Q: The target is a RidA family protein from Dyella: MDTIERIQPSSLFTIPGIKAAARVGNLLFVSGQVPLGPTGELVGIGDFRMQAEQVFSNLGAALKAGDSGFDRIIKLTSFFTDIGRDLPAFREVRDRHIASEHATASSAIQVAQLFHPAAWLEVEAVALCGN

The starting binder is a nanobody, numbered sequentially along its chain: QVQLQESGGGLVQAGDSLRLSCAASGRTSDIYSMGWFRQAPGKEREFVAASSFKNYVADSVKGRFTISRNNAKNTVYLQMNSLKPEDTAVYYCVAAKVVRVSGVLREEDVDYWGQGTQVTVSS

Computed backbone of the complex, before any changes:
Amino acid sequence: MDTIERIQPSSLFTIPGIKAAARVGNLLFVSGQVPLGPTGELVGIGDFRMQAEQVFSNLGAALKAGDSGFDRIIKLTSFFTDIGRDLPAFREVRDRHIASEHATASSAIQVAQLFHPAAWLEVEAVALCGN
Amino acid sequence: QVQLQESGGGLVQAGDSLRLSCAASGRTSDIYSMGWFRQAPGKEREFVAASSFKNYVADSVKGRFTISRNNAKNTVYLQMNSLKPEDTAVYYCVAAKVVRVSGVLREEDVDYWGQGTQVTVSS
Repeated sequence: MDTIERIQPSSLFTIPGIKAAARVGNLLFVSGQVPLGPTGELVGIGDFRMQAEQVFSNLGAALKAGDSGFDRIIKLTSFFTDIGRDLPAFREVRDRHIASEHATASSAIQVAQLFHPAAWLEVEAVALCGN
Repeated sequence: QVQLQESGGGLVQAGDSLRLSCAASGRTSDIYSMGWFRQAPGKEREFVAASSFKNYVADSVKGRFTISRNNAKNTVYLQMNSLKPEDTAVYYCVAAKVVRVSGVLREEDVDYWGQGTQVTVSS
């Protein structure tokens, strides 16, 4: 009998109407992480690498709160506003958090705009959680 | 190292319109937000409006006040329509490096304050 556990670590800014992650059984569904600091400030305006670092920091916090980690991601889905410009820097940041032996299933997609016009990256994940 | 020059305040009657302007000069390259606070007699300073990558006005003035910005001139405008006596206040232009997802500025977010311009609305 599977129940849905809703997860919001105190280190992440709470966006009204959503949680940082949801867990059912051994699967963790992590909401798209965006370049927001813990008080809702946009981080790295005009600086993709700084935005990516904040996004991956937020992703790590959500995974940890869900009893998971970067080594347990099944699928990574990444949304860009300018993938031609930003994919090389994204790959560098991603590879510092996810070792090559833990490479994920992946999609990388350009969209017209994310939740805020100054946001250039959003990353969501599905991960294995628990023992 | 940023200076704010306000203009457009004055005495008007209820129902009138006013347009406030504020020009920023100096090192403005990392000023992402400009906006307005106001302080009525005997009250705390309150947020009115901000313009950054998007515009936001406080609920108390929504539908009557609009904010706009000319980035080439580093100038922000507050169009105040259907003015009421309760809008009487000193209006402060503000500039900030911070952008919040809510679109609101807190007093602690403000890096630079204007001198204030008086708006008085008589019945």

A: All structures and outcomes discussed here are computed predictions, not experimental measurements.

Q: The first round puts threonine in place of Arg100 in the binder's CDR3. Does that strengthen its hold on the target?

A: No, predicted binding gets far weaker. Arg100 hydrogen-bonds to the target's Thr39, including its backbone, and with threonine no reliable binding pose emerges. Threonine can form hydrogen bonds too, but probably lacks the reach.

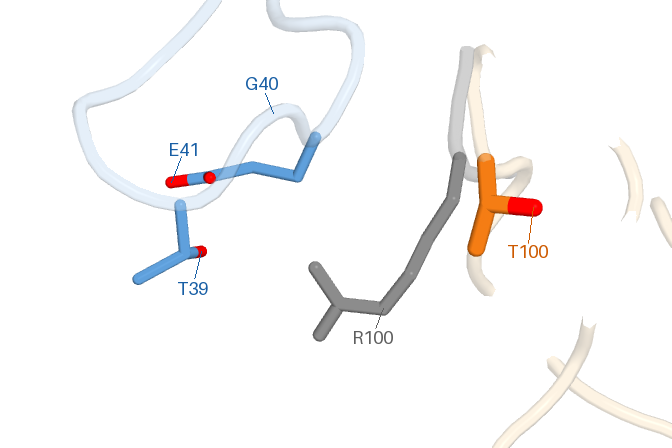
Threonine (orange) in place of Arg100 (gray), overlaid on the starting pose, with target residues Thr39, Gly40 and Glu41 in blue. Throughout, dashed lines are the polar contacts of just the one model drawn; the text goes by what most predictions agree on, which may be fewer bonds.

Q: If a variant with asparagine in place of the binder's Arg100 were built, would it beat the incumbent, our best design so far?

A: Probably not; it is predicted to fall far short. Its placement on the target is uncertain. Asparagine's short, neutral amide seems a poor substitute for arginine's long, charged side chain beside target Thr39.

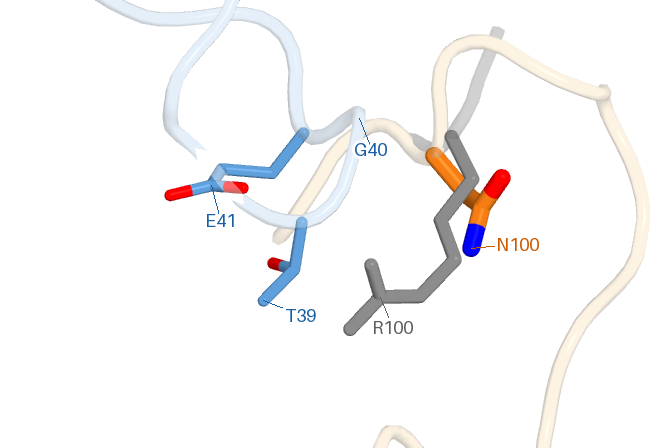
Asparagine in place of Arg100, overlaid on the starting pose near target Thr39, Gly40 and Glu41.

Q: Can isoleucine in place of Tyr32, in the binder's CDR1, be considered beneficial?

A: No, it is predicted to be highly detrimental. Tyr32 rests against the target's Ile45, while the variant has no clear pose. Isoleucine is hydrophobic, but its branched shape may not replace the broad face of a ring.

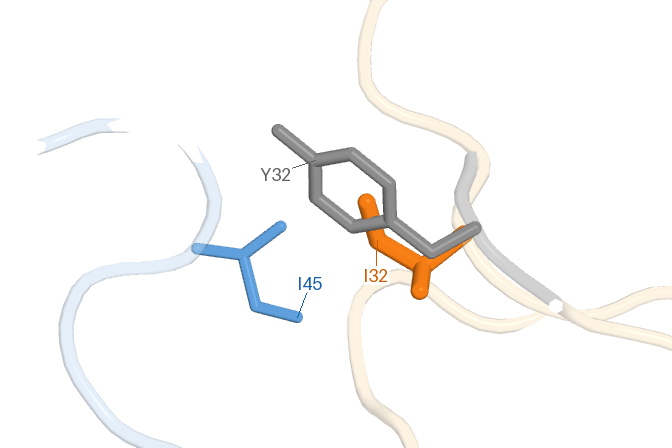
Isoleucine in place of Tyr32, superimposed on the starting pose beside target Ile45.

Q: Does the binder hold on better with tryptophan in place of Phe53 in CDR2 and leucine in place of Val104 in CDR3?

A: No, modelled binding is much weaker. Phe53 lies against the target's Ile45, His116 and Ala118, whereas Val104 has no lasting contact. With both enlarged, the binder cannot be placed reliably, and the contacts do not reveal which change is responsible.

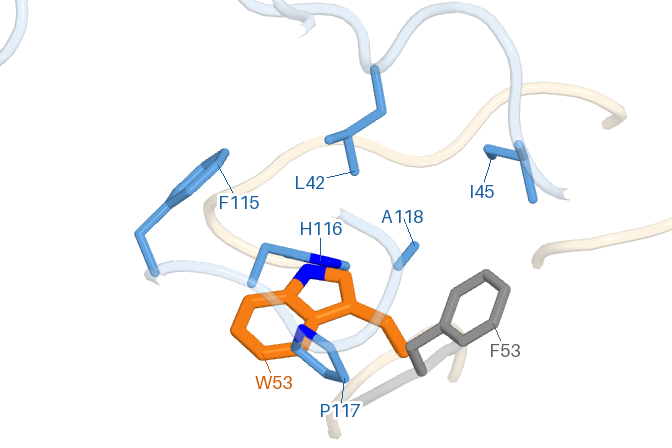
Tryptophan in place of Phe53, overlaid on the starting pose near target Ile45, His116, Pro117 and Ala118.

Q: Would a binder with aspartate in place of Tyr32 and tyrosine in place of Arg100 outdo the incumbent?

A: Probably not; it is expected to trail badly. The original residues touch target Ile45 and Thr39 respectively, and the variant finds no dependable pose. Aspartate brings a charge to a hydrophobic contact, and tyrosine lacks arginine's array of hydrogen-bond donors, so either could hurt.

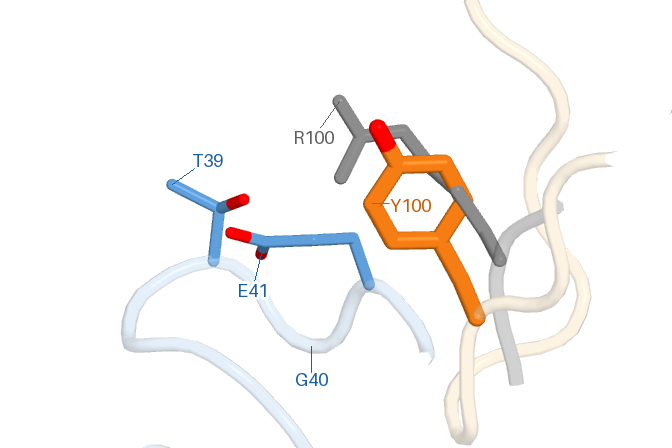
Tyrosine in place of Arg100, with target Thr39, Gly40 and Glu41.

Q: Is it helpful to give the binder methionine in place of Phe53 and lysine in place of Val101?

A: No, the pair is predicted to be very harmful. Val101, in CDR3, nestles among the target's Phe13, Leu36, Gly40 and Phe115, and its backbone hydrogen-bonds to that of Gly40. The variant's pose is unresolved. Lysine's charge may suit this oily patch poorly, though losing the ring against target His116 could also matter.

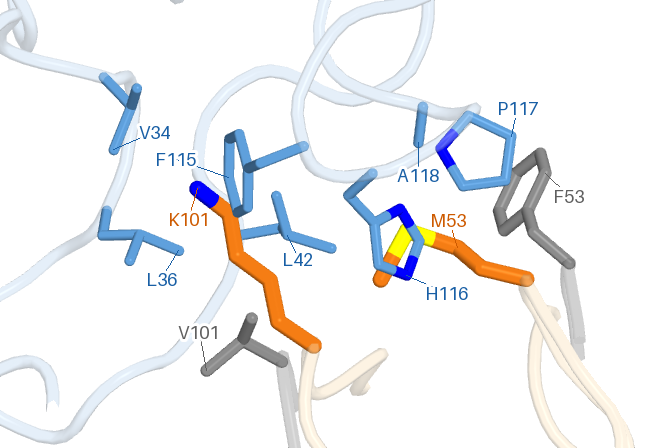
Methionine in place of Phe53 and lysine in place of Val101, overlaid on the starting pose near target Leu36, Phe115 and His116.

Q: Does methionine in place of Tyr32 tighten the binder's grip?

A: No, computed binding weakens sharply. Tyrosine's contact with target Ile45 gives way to an uncertain pose. A flexible hydrophobic chain apparently cannot stand in for the rigid ring.

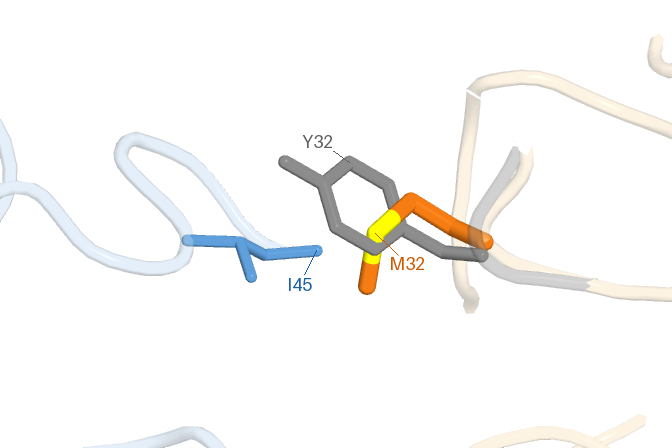
Methionine in place of Tyr32, laid onto the starting pose beside target Ile45.

Q: Suppose the binder had valine in place of Phe53 and histidine in place of Val101. Would it beat the incumbent?

A: Probably not; the prediction puts it far behind, with no settled pose. Valine may be too small to cover target Ile45, His116 and Ala118, and histidine too polar for the patch around target Phe13 and Leu36. This round cannot separate the effects.

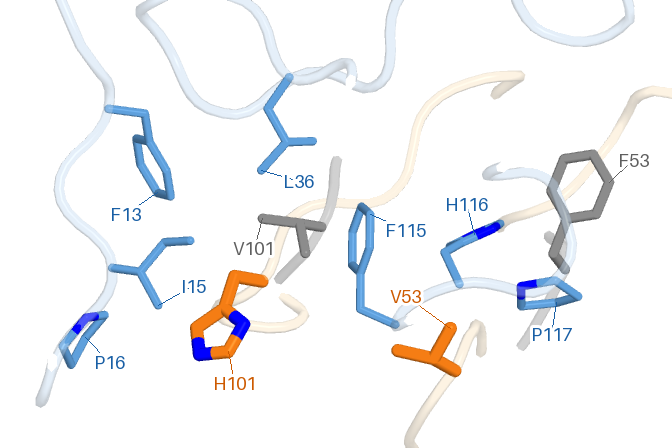
Histidine in place of Val101 and valine in place of Phe53, with target Phe13, Leu36, Phe115 and His116.

Q: Does the binder benefit from leucine in place of Tyr32 together with tyrosine in place of Lys54?

A: No, predicted binding suffers greatly, and the pose becomes unclear. Lys54, in CDR2, only grazes the target's His116. Losing the ring against target Ile45 would fit the earlier rounds, but the change at binder position 54 may contribute.

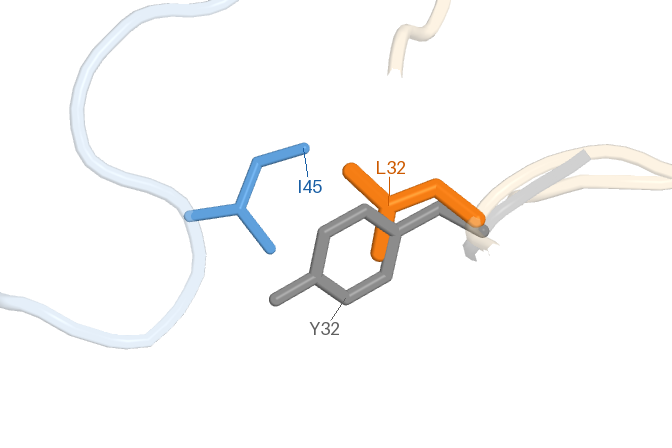
Leucine in place of Tyr32, overlaid on the starting pose next to target Ile45.

Q: Does tyrosine in place of Val99, in the binder's CDR3, strengthen binding?

A: No, it is predicted to weaken it severely. Val99 sits against the target's Leu42 and Ile45, with a hydrogen bond between its backbone and that of Leu42. The variant has no convincing pose, perhaps because the bulky ring holds those backbones apart.

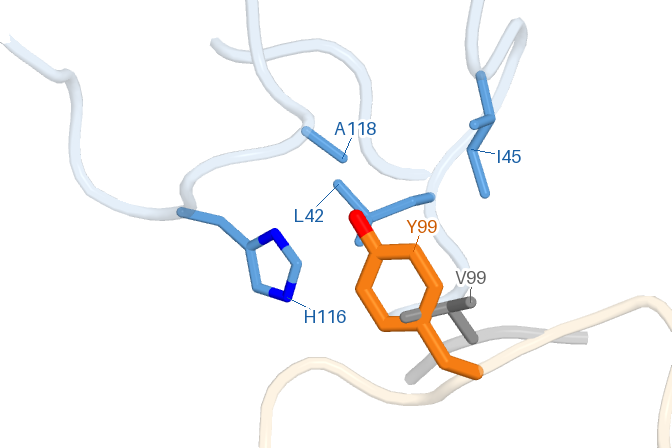
Tyrosine in place of Val99, superimposed on the starting pose among target Leu42, Ile45, His116 and Ala118.

Q: If built, would a binder with glutamate in place of Ser52 and tryptophan in place of Phe53 beat the incumbent?

A: Most likely, yes. It is predicted to bind better, and it replaces the starting design as the incumbent. Ser52, in CDR2, has no stable contact, whereas the longer glutamate lies against the target's His116 and hydrogen-bonds to it. Trp53 keeps the contact with target His116 but trades Ile45 and Ala118 for Gln113 and Pro117. The binder's Val99 now touches that histidine too.

Since tryptophan fares badly alongside Leu104, its value may depend on the accompanying change. Neither new residue can take the credit alone.

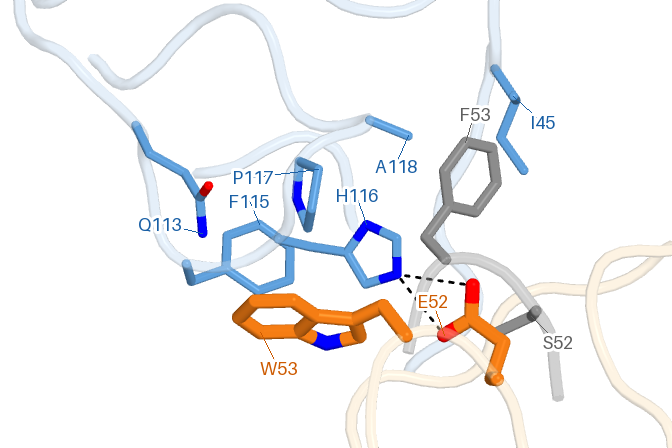
Glutamate in place of Ser52 and tryptophan in place of Phe53, with target Ile45, Gln113, His116 and Pro117.

Q: With those carried forward, can isoleucine in place of the binder's Arg100 count as beneficial?

A: No, it is strongly detrimental in the prediction. In this incumbent, Arg100 forms a salt bridge with target Glu41 as well as hydrogen-bonding to target Thr39. Isoleucine's side chain can do neither, which may explain why no dependable pose appears.

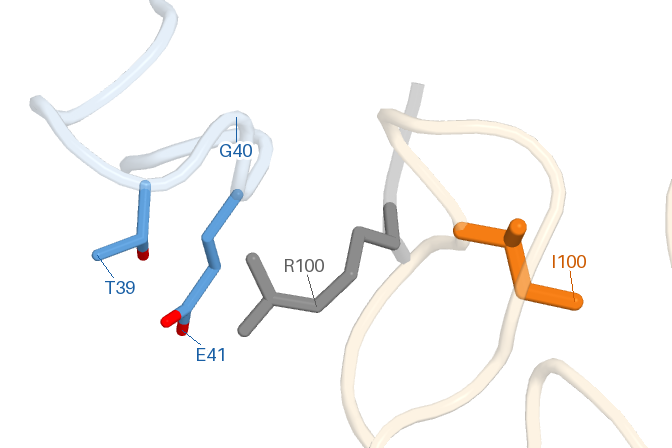
Isoleucine in place of Arg100, overlaid on the incumbent's pose near target Thr39, Gly40 and Glu41.

Q: Do arginine in place of Lys54 and isoleucine in place of Val99 strengthen the binder's hold?

A: Yes, predicted binding improves, and both changes join the incumbent. Like valine, Ile99 bonds to the backbone of target Leu42 and touches target Leu42, Ile45 and His116. Neither lysine nor arginine at binder position 54 makes a persistent contact. The unchanged contacts do not explain the gain. Isoleucine's extra carbon may fill the space more snugly, but an effect of Arg54 cannot be excluded.

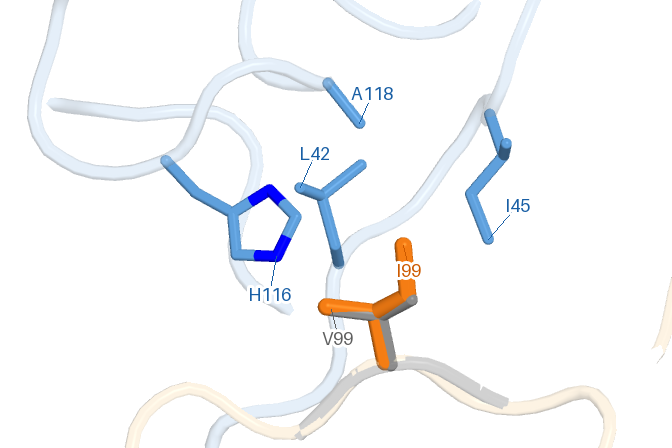
Isoleucine in place of Val99, with target Leu42, Ile45, His116 and Ala118.

Q: Would a binder carrying serine in place of Arg100 and threonine in place of Val101 surpass that incumbent?

A: Probably not; it is expected to fall well short, with no trustworthy pose. Serine is probably too short to reproduce arginine's bonds to target Thr39. Threonine resembles valine in shape but brings a hydroxyl to the hydrophobic patch at target Phe13, Leu36 and Phe115. Either could be costly.

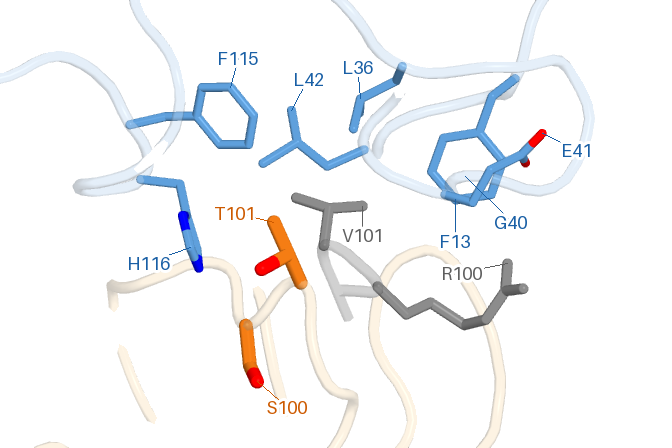
Serine in place of Arg100 and threonine in place of Val101, with target Phe13, Leu36, Gly40, Glu41 and Phe115.

Q: Are isoleucine in place of Glu52 and lysine in place of Arg100 good for the binder?

A: No, together they do great harm to modelled binding and leave the pose in doubt. Isoleucine cannot make glutamate's side-chain hydrogen bond to target His116. Lysine keeps the positive charge near target Thr39 but lacks arginine's flat, hydrogen-bonding guanidinium group. The loss cannot be assigned to just one.

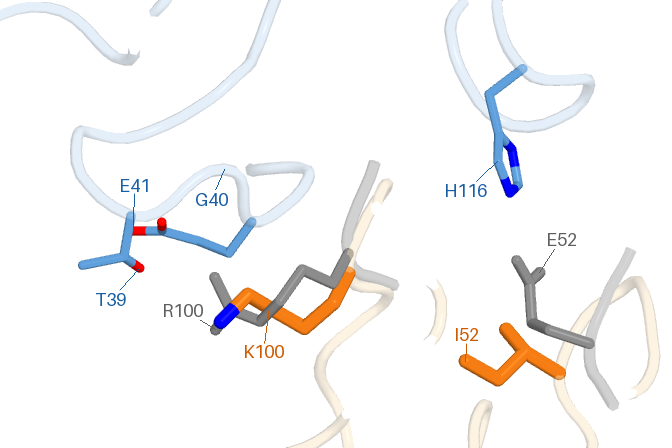
Isoleucine in place of Glu52 and lysine in place of Arg100, with target Thr39, Gly40, Glu41 and His116.

Q: Does the binder grip more firmly with aspartate in place of Tyr32 and alanine in place of Val98?

A: No, computed binding is far weaker, and no clear pose emerges. Val98, in CDR3, merely brushes the target's Glu41. Swapping the ring beside target Ile45 for a small, charged group seems the likelier cause, although alanine may play a part.

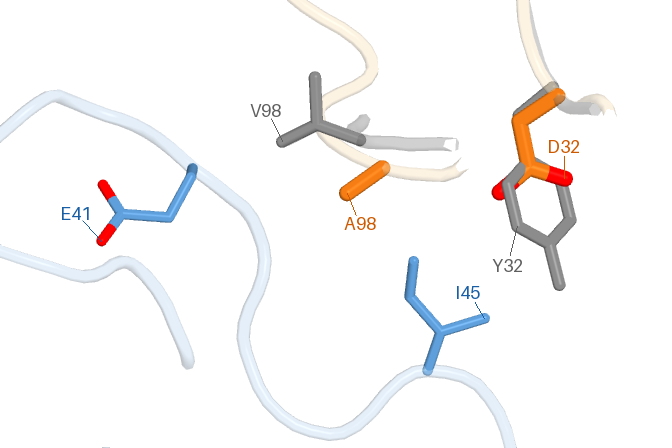
Aspartate in place of Tyr32 and alanine in place of Val98, laid onto the incumbent's pose near target Glu41 and Ile45.

Q: Assuming a variant with phenylalanine in place of the binder's Val101 were built, would it beat the incumbent?

A: Most likely, yes. Predicted binding is better, and the change is kept. Phe101 retains the contacts with target Phe13, Leu36 and Phe115 and also reaches target Ile15. It no longer presses against target Gly40, but their backbone hydrogen bond remains. The larger nonpolar ring probably covers this hydrophobic patch more fully.

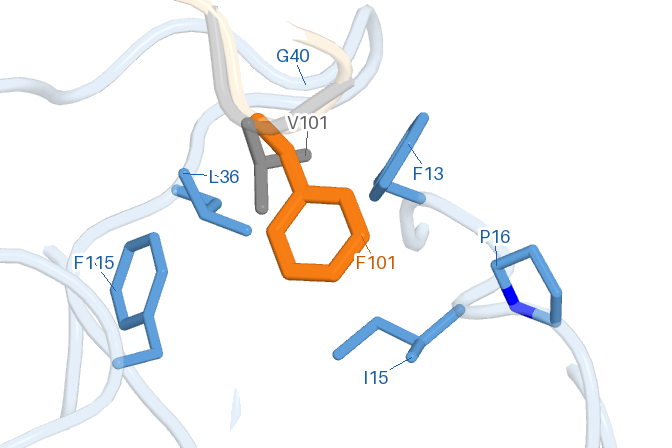
Phenylalanine in place of Val101, with target Phe13, Ile15, Pro16, Leu36, Gly40 and Phe115.

Q: Which design is best overall?

A: The binder with Glu52, Trp53, Arg54, Ile99 and Phe101, which has a confidently modelled interface and is predicted to bind far better than the starting design: QVQLQESGGGLVQAGDSLRLSCAASGRTSDIYSMGWFRQAPGKEREFVAASEWRNYVADSVKGRFTISRNNAKNTVYLQMNSLKPEDTAVYYCVAAKVIRFSGVLREEDVDYWGQGTQVTVSS

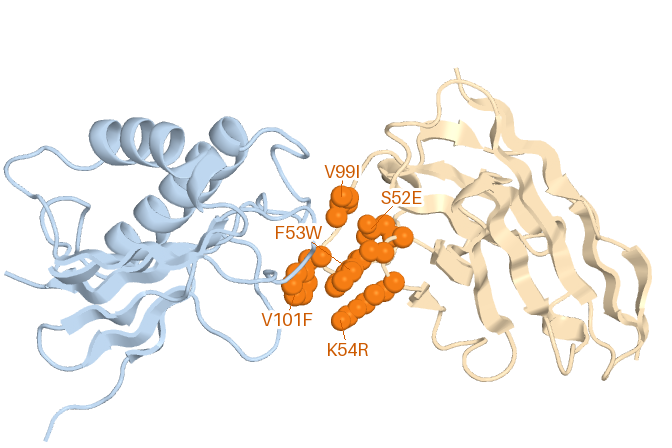
The whole final complex, with the target in pale blue, the binder in pale orange and side chains that differ from the start as orange spheres.

Q: What does this target want from a binder?

A: The predictions favor a CDR3 that pairs its backbone with the target loop at Gly40 and Leu42. Along that stretch of the binder, they prefer a branched hydrophobic residue at 99, arginine at 100 to bond with target Thr39, and a nonpolar aromatic ring at 101 against target Phe13, Ile15, Leu36 and Phe115. They also favor keeping the binder's Tyr32 against target Ile45, and pairing its Glu52 and Trp53 around target His116. The binder's Arg54 has no demonstrated role of its own.

They argue against replacing the binder's Tyr32 or Arg100, or putting something as bulky as tyrosine at 99. Polar or charged residues at 101 also look unpromising, though they appear only alongside other changes.